# Changing a minibinder against a PPC domain-containing protein

Target, a PPC domain-containing protein: MRKERCMRIESGRITKLHVVHLNPGDDVLLGLRAAVAAKGIRHAAIVGAIGSVTSYHFHVVASPDLPPAELYPKAEGAYDIATMTGFIFNGRVHCHIIFSDERVAFGGHLEEGCRVLTFNVISIAEVEELDITDFDTLQPLN

Starting minibinder: VSDAEDDADFERLERIARAYRNGDYASEDEVEAEVARAIRRVGPDEVERLSKRVFRKHGDFMAYSIYQKALHELEQ

Predicted starting complex, target first:
């Protein structure tokens, strides 16, 4: 008999749009975590962002395995923040970020070490009447 | 390493993952220090093996990434 993982869906009600503004020198991830904690946000969608940084740090999947290999690119320079998207899972920030320069767009899973150059403005849609605490977790086989 | 020590090391990594998921650490440096101690105790290959075992049991990608980040930093 084949082992399978069931698809999961939860629905809730959007209650509030938060807009976070981070200042030059702030860390993107630490600032986002602080804002989430300050507002007591439990479940939410990170629906977009703009800004710029003087450094980046993120990780990407680097193999098609489960779990995959990972790489941790980091650099200093000048980059736009083209978008941020992700979720707040019971207060935990799980966010992907895309940077760009004049040639390429690139990015992955947001890590500490992205320092704001100009500003970082992030929109967060807070949701109630759902629990997505473990949606970034895979159900084990058996 | 004995089976009892291997199980103890697995359970230590499990506790780290659970605490990280629950927001119990003051910083990511504290979490990475815990993982680094495990790497010094049993070696990077064993921690990588055990981290995959933890992942297969619990499916926690963010905890898995903490182990991977610590292992990656030792390669530098």
């Amino acid at each position: 008999m084949r082992k399978e993982r069931c698809m999961r869906i939860e629905s809730g009600r959007i209650t509030k749009l938060h807009v976070v503004h981070l200042n030059p020198g702030d860390d993107v991830l630490l600032g986002l975590r602080a804002a989430v904690a300050a507002k007591g946000i439990r479940h939410a969608a990170i629906v977009g962002a703009i800004g710029s940084v003087t450094s980046y740090h993120f990780h990407v999947v680097a193999s098609p395995d489960l779990p995959p290999a990972e790489l941790y690119p980091k650099a200093e320079g000048a980059y736009d923040i083209a978008t941020m998207t992700g979720f707040i899972f019971n207060g935990r920030v799980h966010c992907h970020i895309i940077f760009s320069d004049e040639r390429v767009a690139f990015g992955g899973h947001l890590e500490e070490g992205c320092r704001v150059l100009t500003f970082n403005v992030i929109s967060i849609a807070e949701v109630e009447e759902l629990d997505i605490t473990d949606f970034d977790t895979l159900q084990p086989l058996n | 390493v004995s089976d009892a020590e291997d199980d103890a090391d697995f359970e230590r990594l499990e506790r780290i993952a659970r605490a990280y998921r629950n927001g119990d650490y003051a910083s990511e440096d504290e979490v990475e220090a815990e993982v680094a101690r495990a790497i010094r105790r049993v070696g990077p290959d064993e921690v990588e093996r055990l981290s995959k075992r933890v992942f297969r049991k619990h499916g926690d990608f963010m905890a898995y990434s903490i182990y991977q980040k610590a292992l990656h930093e030792l390669e530098q």

All structures and outcomes here were computed rather than measured, with each effect judged by comparing predicted interfaces.

## Round 1

The binder changes were R21->E, F55->K, K57->R and K69->V. R21 had hydrogen-bonded to the target's T133 backbone and T137, close to the like-charged R92. F55 had rested against target L66, P67 and L138, K69 had lain against target Y72 and salt-bridged to E111, and K57 had no lasting contact.

The set was predicted to destabilize the complex severely, and the starting design remained the running best. The variant could not be placed reliably. Putting a charge into F55's nonpolar site and removing K69's salt bridge were plausible costs, though neither was tested alone.

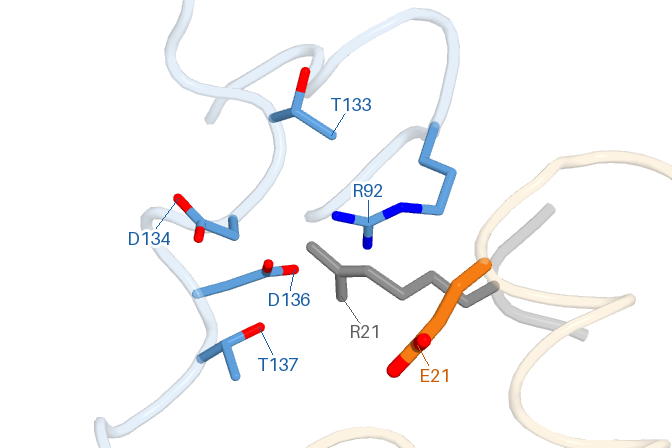
Binder R21->E, laid onto the earlier pose near target R92, T133 and T137, with the old side chain gray, the new one orange and target residues blue. In every panel, a dashed line is a polar contact in that particular model; only those that persist from model to model count as bonds in the text.

## Round 2

This round combined R21->Q, E28->A, F61->Y and K69->Y. Binder E28 had formed a salt bridge with target R33, and F61 had touched target L66 and L138. R21 and K69 had the contacts described above.

Predicted binding moved sharply downward, and the set was dropped. No trustworthy pose emerged. Losing the salt bridges to both R33 and E111 may have contributed.

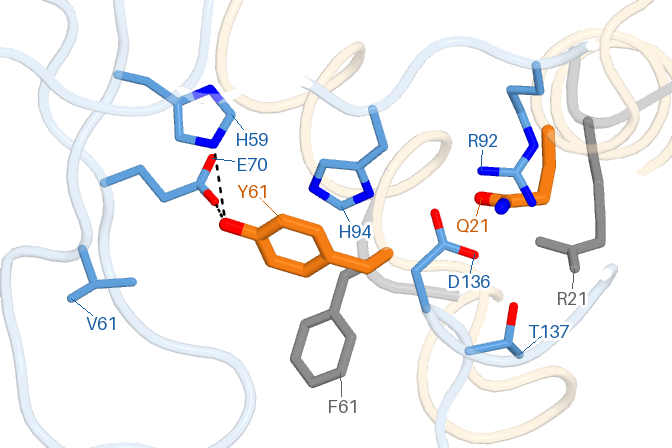
Binder F61->Y and R21->Q, with target E70, R92, D136 and T137.

## Round 3

The changes were R21->M, M62->Y, S65->P and Q68->M. Besides R21's hydrogen bonds, these involved M62's contact with target H94 and H109, S65's hydrogen bonds to target E70 and Y72, and Q68's contact with E70.

The predicted binding outlook was strongly negative, so nothing was kept. The binder's position was uncertain. Proline lacks a backbone NH and could have distorted helix 4, while tyrosine may have crowded the target histidines.

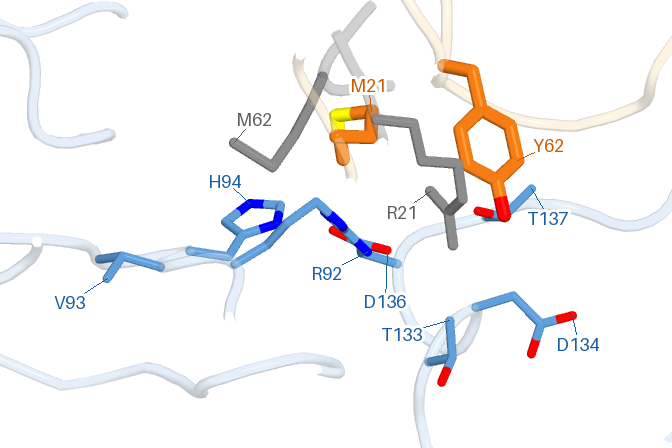
Binder M62->Y and R21->M, laid onto the earlier pose beside target R92, H94 and T137.

## Round 4

Next came G59->V, Q68->Y, K69->V and H72->F. G59, in a binder loop, had made a backbone-to-backbone hydrogen bond with target L138. In helix 4, Q68 had touched target E70, K69 had met Y72 and E111, and H72 had leaned on Y72.

The modelled complex was far less stable, and the running best stood. No pose was dependable. Glycine can adopt backbone angles that valine resists, so the loop may have lost its fit to L138.

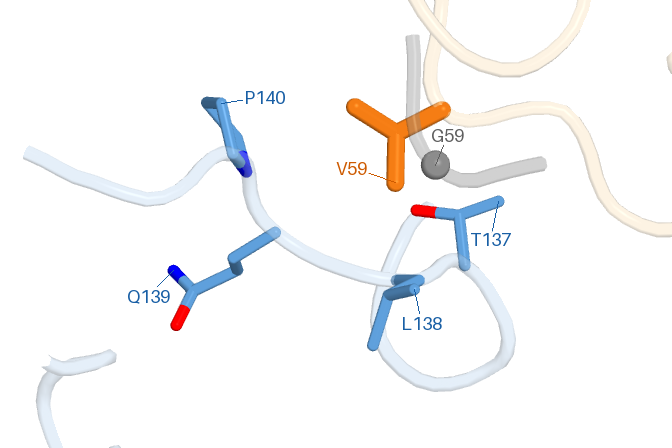
Binder G59->V beside target T137, L138 and Q139.

## Round 5

The single change was E28->P, in helix 2. The binder's glutamate had paired with target R33 but also sat near the acidic E111 and E112.

Predicted binding showed no clear movement in either direction, and the change was not kept. P28 lay against target E112, and binder D60 gained contact with target T137. Relief from charge repulsion may have offset the lost salt bridge.

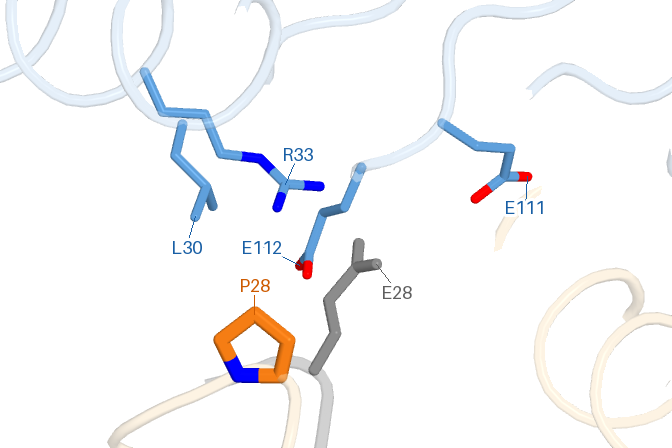
Binder E28->P among target R33, E111 and E112.

## Round 6

The binder received Y20->D, K57->F, G59->I and M62->Q. Y20 had only grazed target R33, and K57 had no regular partner. G59 had bonded to the target's L138 backbone, and M62 had rested on H94 and H109.

The outlook for predicted binding was negative, and the set was discarded. The pose was unresolved. As in round 4, a branched residue at 59 may have strained the loop, but the other changes prevented firm attribution.

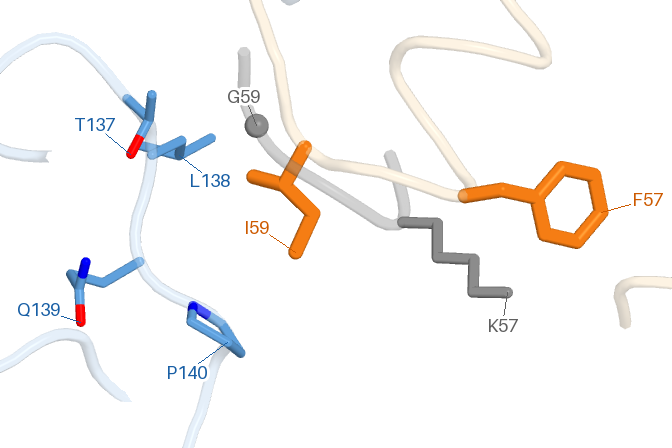
Binder G59->I and K57->F, with target T137, L138 and P140.

## Round 7

F61->Y was tried alone. The phenylalanine, in binder helix 4, had sat against target L66 and L138.

The change was predicted to destabilize the complex and was not adopted. Y61 touched target P68 and hydrogen-bonded to E70, but no longer met either leucine. The hydroxyl probably drew the ring toward a polar partner, and the new bond apparently did not repay the lost hydrophobic contact.

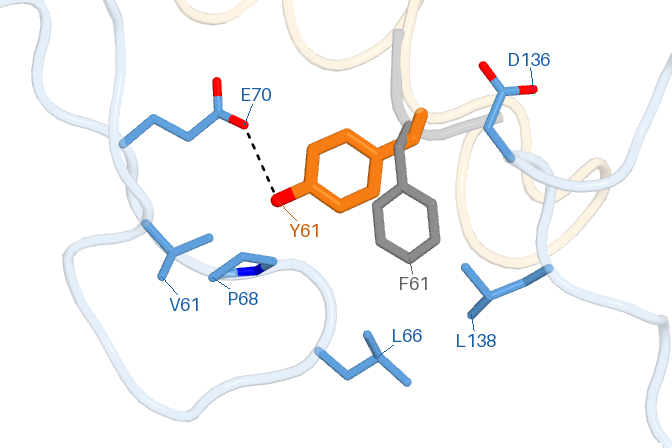
Binder F61->Y among target L66, P68, E70 and L138.

## Round 8

M62->S was also tried alone. The methionine had extended from binder helix 4 onto target H94 and H109.

Predicted binding moved upward, and this became the running best. S62 itself had no steady contact. However, binder R21 gained a backbone hydrogen bond to target R92 and F61 reached target P67 and P68, while Y64 lost contact with target E70. Removing bulk from this polar patch probably let neighboring parts of the binder settle more favorably.

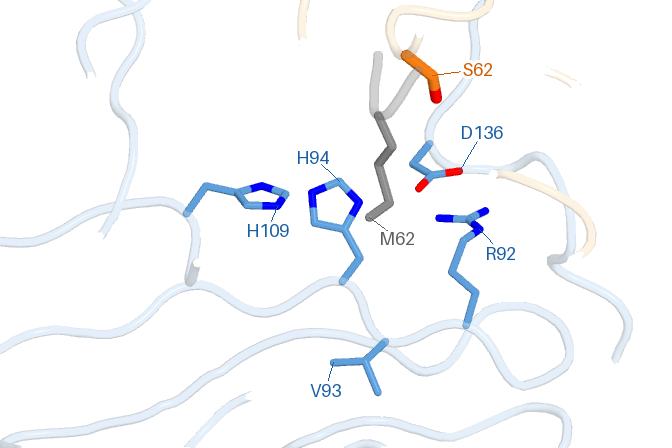
Binder M62->S near target H94, H109 and D136.

## Round 9

The changes were D60->Y, F61->V, S65->N and Q68->M. Binder D60 had brushed target T137, and F61 had covered L66, P67, P68 and L138. S65 had hydrogen-bonded to target E70 and Y72, while Q68 had bonded to the target backbone around P68 and touched A69 and E70.

The predicted binding outlook was positive, and the whole set joined S62 in the running best. The pose shifted. Y60 lay against target T137, V61 kept L138 and made a backbone-to-backbone hydrogen bond with D136, N65 met H59, and M68 rested on E70.

Elsewhere, binder Y20 gained contact and a backbone hydrogen bond with target R92, and R21 reached D134. The like-charge pairings of binder R21 with target R92, and of binder E28 with target E111 and E112, disappeared. A smaller nonpolar residue at 61 may have permitted this reseating, but no change could be credited individually.

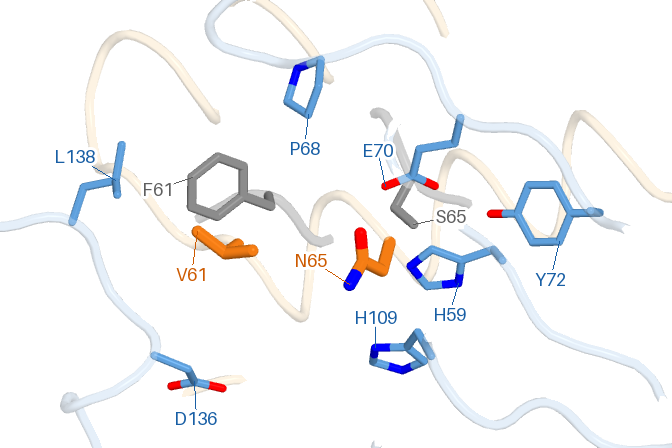
Binder F61->V and S65->N, with target H59, E70, D136 and L138.

## Round 10

This round made D6->E, A26->P, D29->S and A63->G. None of these binder residues had held a steady contact with the target.

The modelled complex was greatly destabilized, and the round 9 design was retained. The new residues also lacked steady contacts. Binder Y25 reached target R33 and the V93 backbone, but the backbone bonds from Y20 to target R92 and from N22 to target N90 vanished, as did R21's contact with D134. Binder E28 again neared the acidic E112. Proline in a loop or glycine in helix 4 may have altered how the binder presented its surface.

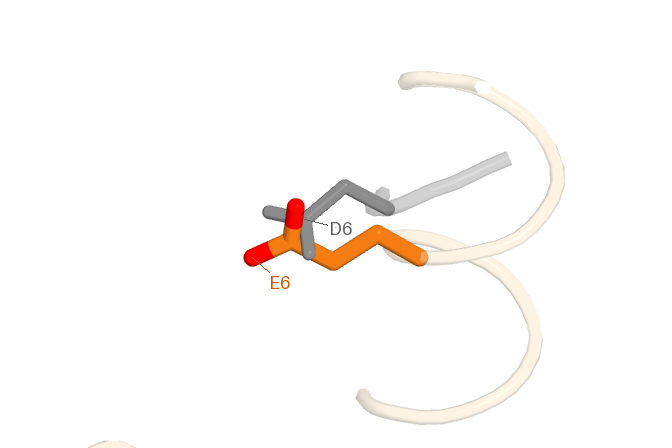
Binder D6->E, with the old binder laid onto the new pose and no target residue close enough to draw.

## Round 11

The changes were D6->E, V31->A, L50->G and E73->D, spread across the binder's helices. None of the old residues had consistently touched the target.

The direction of predicted binding was upward, and this set was carried into the running best. The replacements made no steady contacts either. Binder E28 gained contact with target R92 and a hydrogen bond to the V93 backbone, and E32 exchanged its proximity to target E112 for a salt bridge with R33. Binder R56 lost a bond to the target's L66 backbone, and K69 lost a salt bridge with E112.

Smaller side chains at 31 and 50 may have adjusted how the helices fitted together, although the contacts did not establish the cause. D6->E had also appeared in round 10, so it did not distinguish the two outcomes.

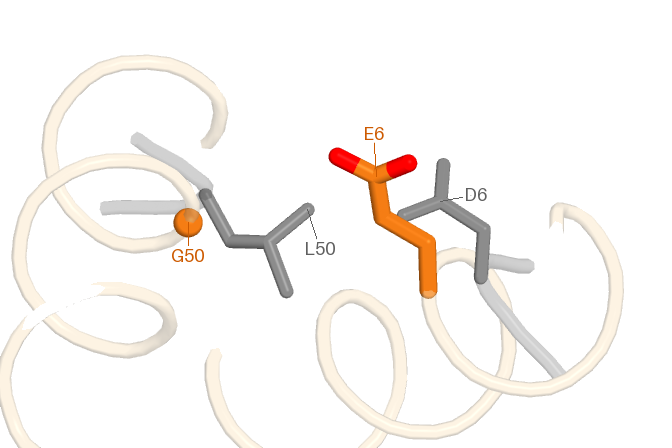
Binder D6->E and L50->G, with no target residue near enough to show.

## Round 12

The binder received E5->D, R40->E, E48->K and Y60->D. Only Y60 had a steady contact, against target T137.

The predicted binding outlook was markedly negative, and the round 11 design stayed. D60 only skimmed T137, and the other replacements found no regular partner. Binder S62 bonded to target R92 and Y64 regained E70, but D29 approached the like-charged E112. Binder residues 20 to 22 lost their backbone bonds to target R92 and N90. Losing the aromatic contact may have mattered, though the charge reversals could also have contributed.

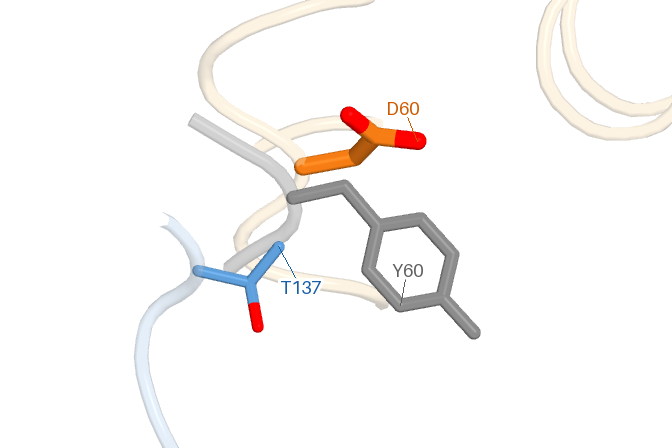
Binder Y60->D beside target T137.

## Round 13

The changes were N22->V, D29->M, E32->W and F55->Y. Binder N22 had made a backbone hydrogen bond to target N90, D29 had lightly touched R33, and E32 had salt-bridged to R33. F55 had occupied the L66, P67 and L138 patch.

The set was predicted to destabilize the complex heavily and was dropped. No reliable placement was found. Removing acids near R33 and adding a hydroxyl at a hydrophobic site were both possible causes.

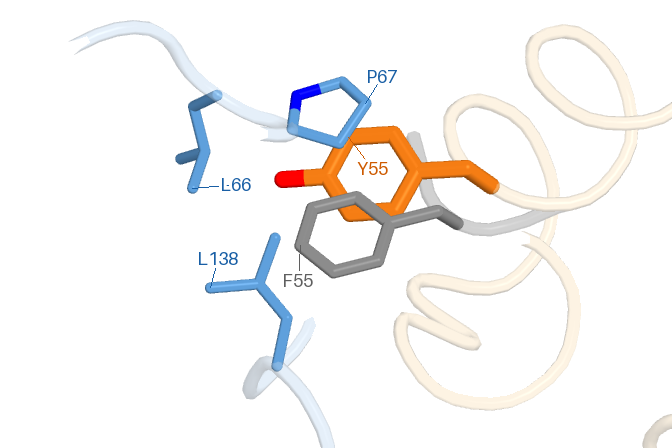
Binder F55->Y with target L66, P67 and L138.

## Round 14

This round combined Y20->M, E28->M, M68->L and K69->I. Binder Y20 had engaged target R92, while E28 had bridged to R33, touched R92 and bonded to the V93 backbone. M68 had rested on target E70, and K69 had lain along H57, Y72 and E111, with a backbone bond to Y72.

Predicted binding fell steeply, leaving the running best unchanged. The pose was too uncertain to interpret. Methionine could not reproduce E28's salt bridge, which may have mattered more than in round 5 now that E28 had other partners and less repulsion.

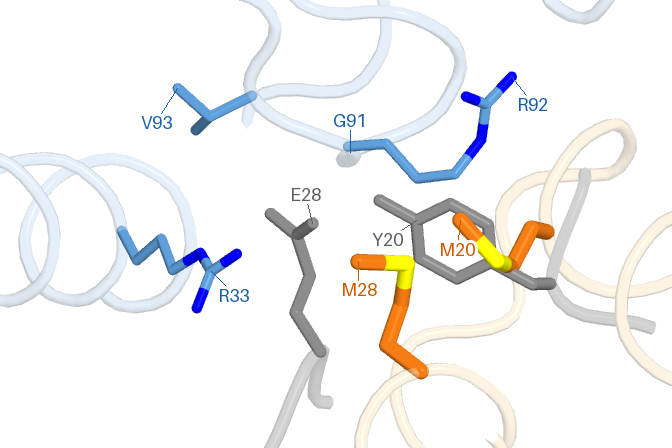
Binder E28->M and Y20->M, laid onto the earlier pose near target R33, R92 and V93.

## Round 15

The changes were Y20->D, F55->L, M68->Y and K69->S. Binder Y20 had contacted target R92, F55 the leucine and proline patch, M68 target E70, and K69 target H57, Y72 and E111.

The modelled binding outlook was very unfavorable, and none was kept. The variant had no convincing pose. Shorter side chains at 20, 55 and 69 may have left too little surface against the target.

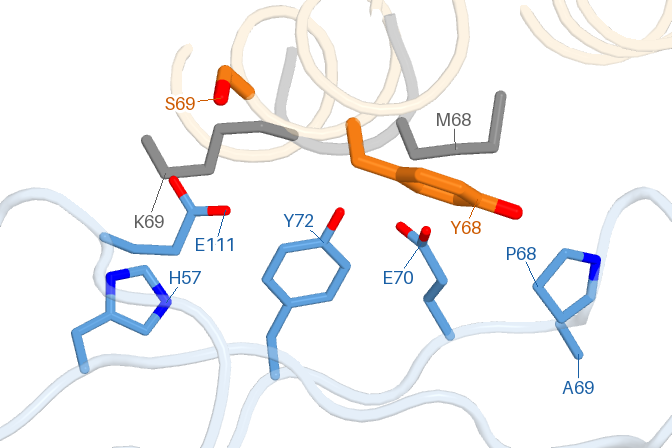
Binder M68->Y and K69->S, laid onto the earlier pose by target H57, E70, Y72 and E111.

## Round 16

The binder received F55->A, V61->T, K69->Y and H72->A. F55 had covered target L66, P67 and L138, and V61 had touched L138 and bonded to the D136 backbone. K69 and H72 had both met target Y72, with K69 also reaching H57 and E111.

The complex was predicted to be much less stable, and the set was discarded. Its geometry remained uncertain. The alanines removed rings from separate contact patches, and threonine added polarity beside L138, any of which might have contributed.

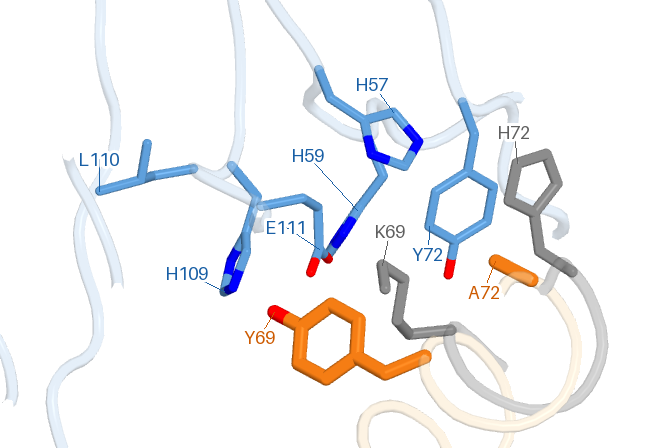
Binder K69->Y and H72->A, laid onto the earlier pose near target H57, Y72 and E111.

## The overall best

The round 11 design was the best overall, with a confidently modelled interface and far better predicted binding than the start. It carried M62->S from round 8, D60->Y, F61->V, S65->N and Q68->M from round 9, and D6->E, V31->A, L50->G and E73->D from round 11.

Final minibinder: VSDAEEDADFERLERIARAYRNGDYASEDEAEAEVARAIRRVGPDEVERGSKRVFRKHGYVSAYNIYMKALHDLEQ

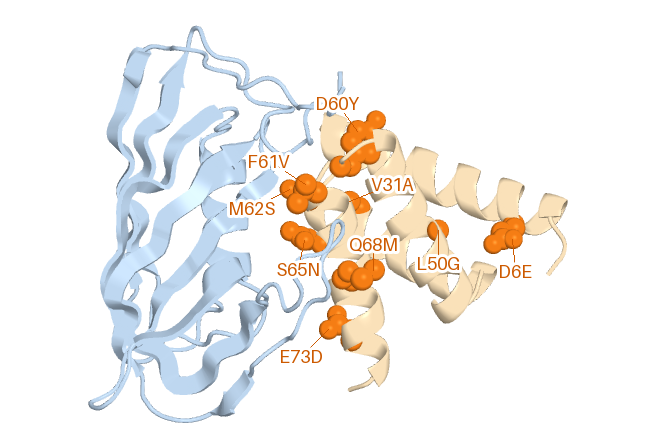
The whole final complex, with the target pale blue, the binder pale orange and side chains that differ from the start as orange spheres.

## What the predictions favored

The predictions favored nonpolar cover for target L66, P67 and L138, supplied by binder F55 and V61, with Y64 also on P67. Between them, G59 and V61 made backbone bonds to target L138 and D136, and Y60 rested on T137. Position 62 suited a small polar residue, and its serine ultimately hydrogen-bonded to target H94 and D136.

The favored design met target R33 with the acidic E28 and E32, and held target R92 and N90 through backbone bonds from binder residues 20 to 22. Along helix 4, N65 met target H59 and M68 met E70, while the long K69 and the H72 ring lay against target Y72.

The clearest things to avoid were tyrosine at binder position 61 and the original methionine at 62, each isolated by a single change. Every variant that replaced F55, G59 or K69 also had worse predicted binding, though always alongside other changes. Positions without target contacts needed care too, since changing only those moved predicted binding in both directions.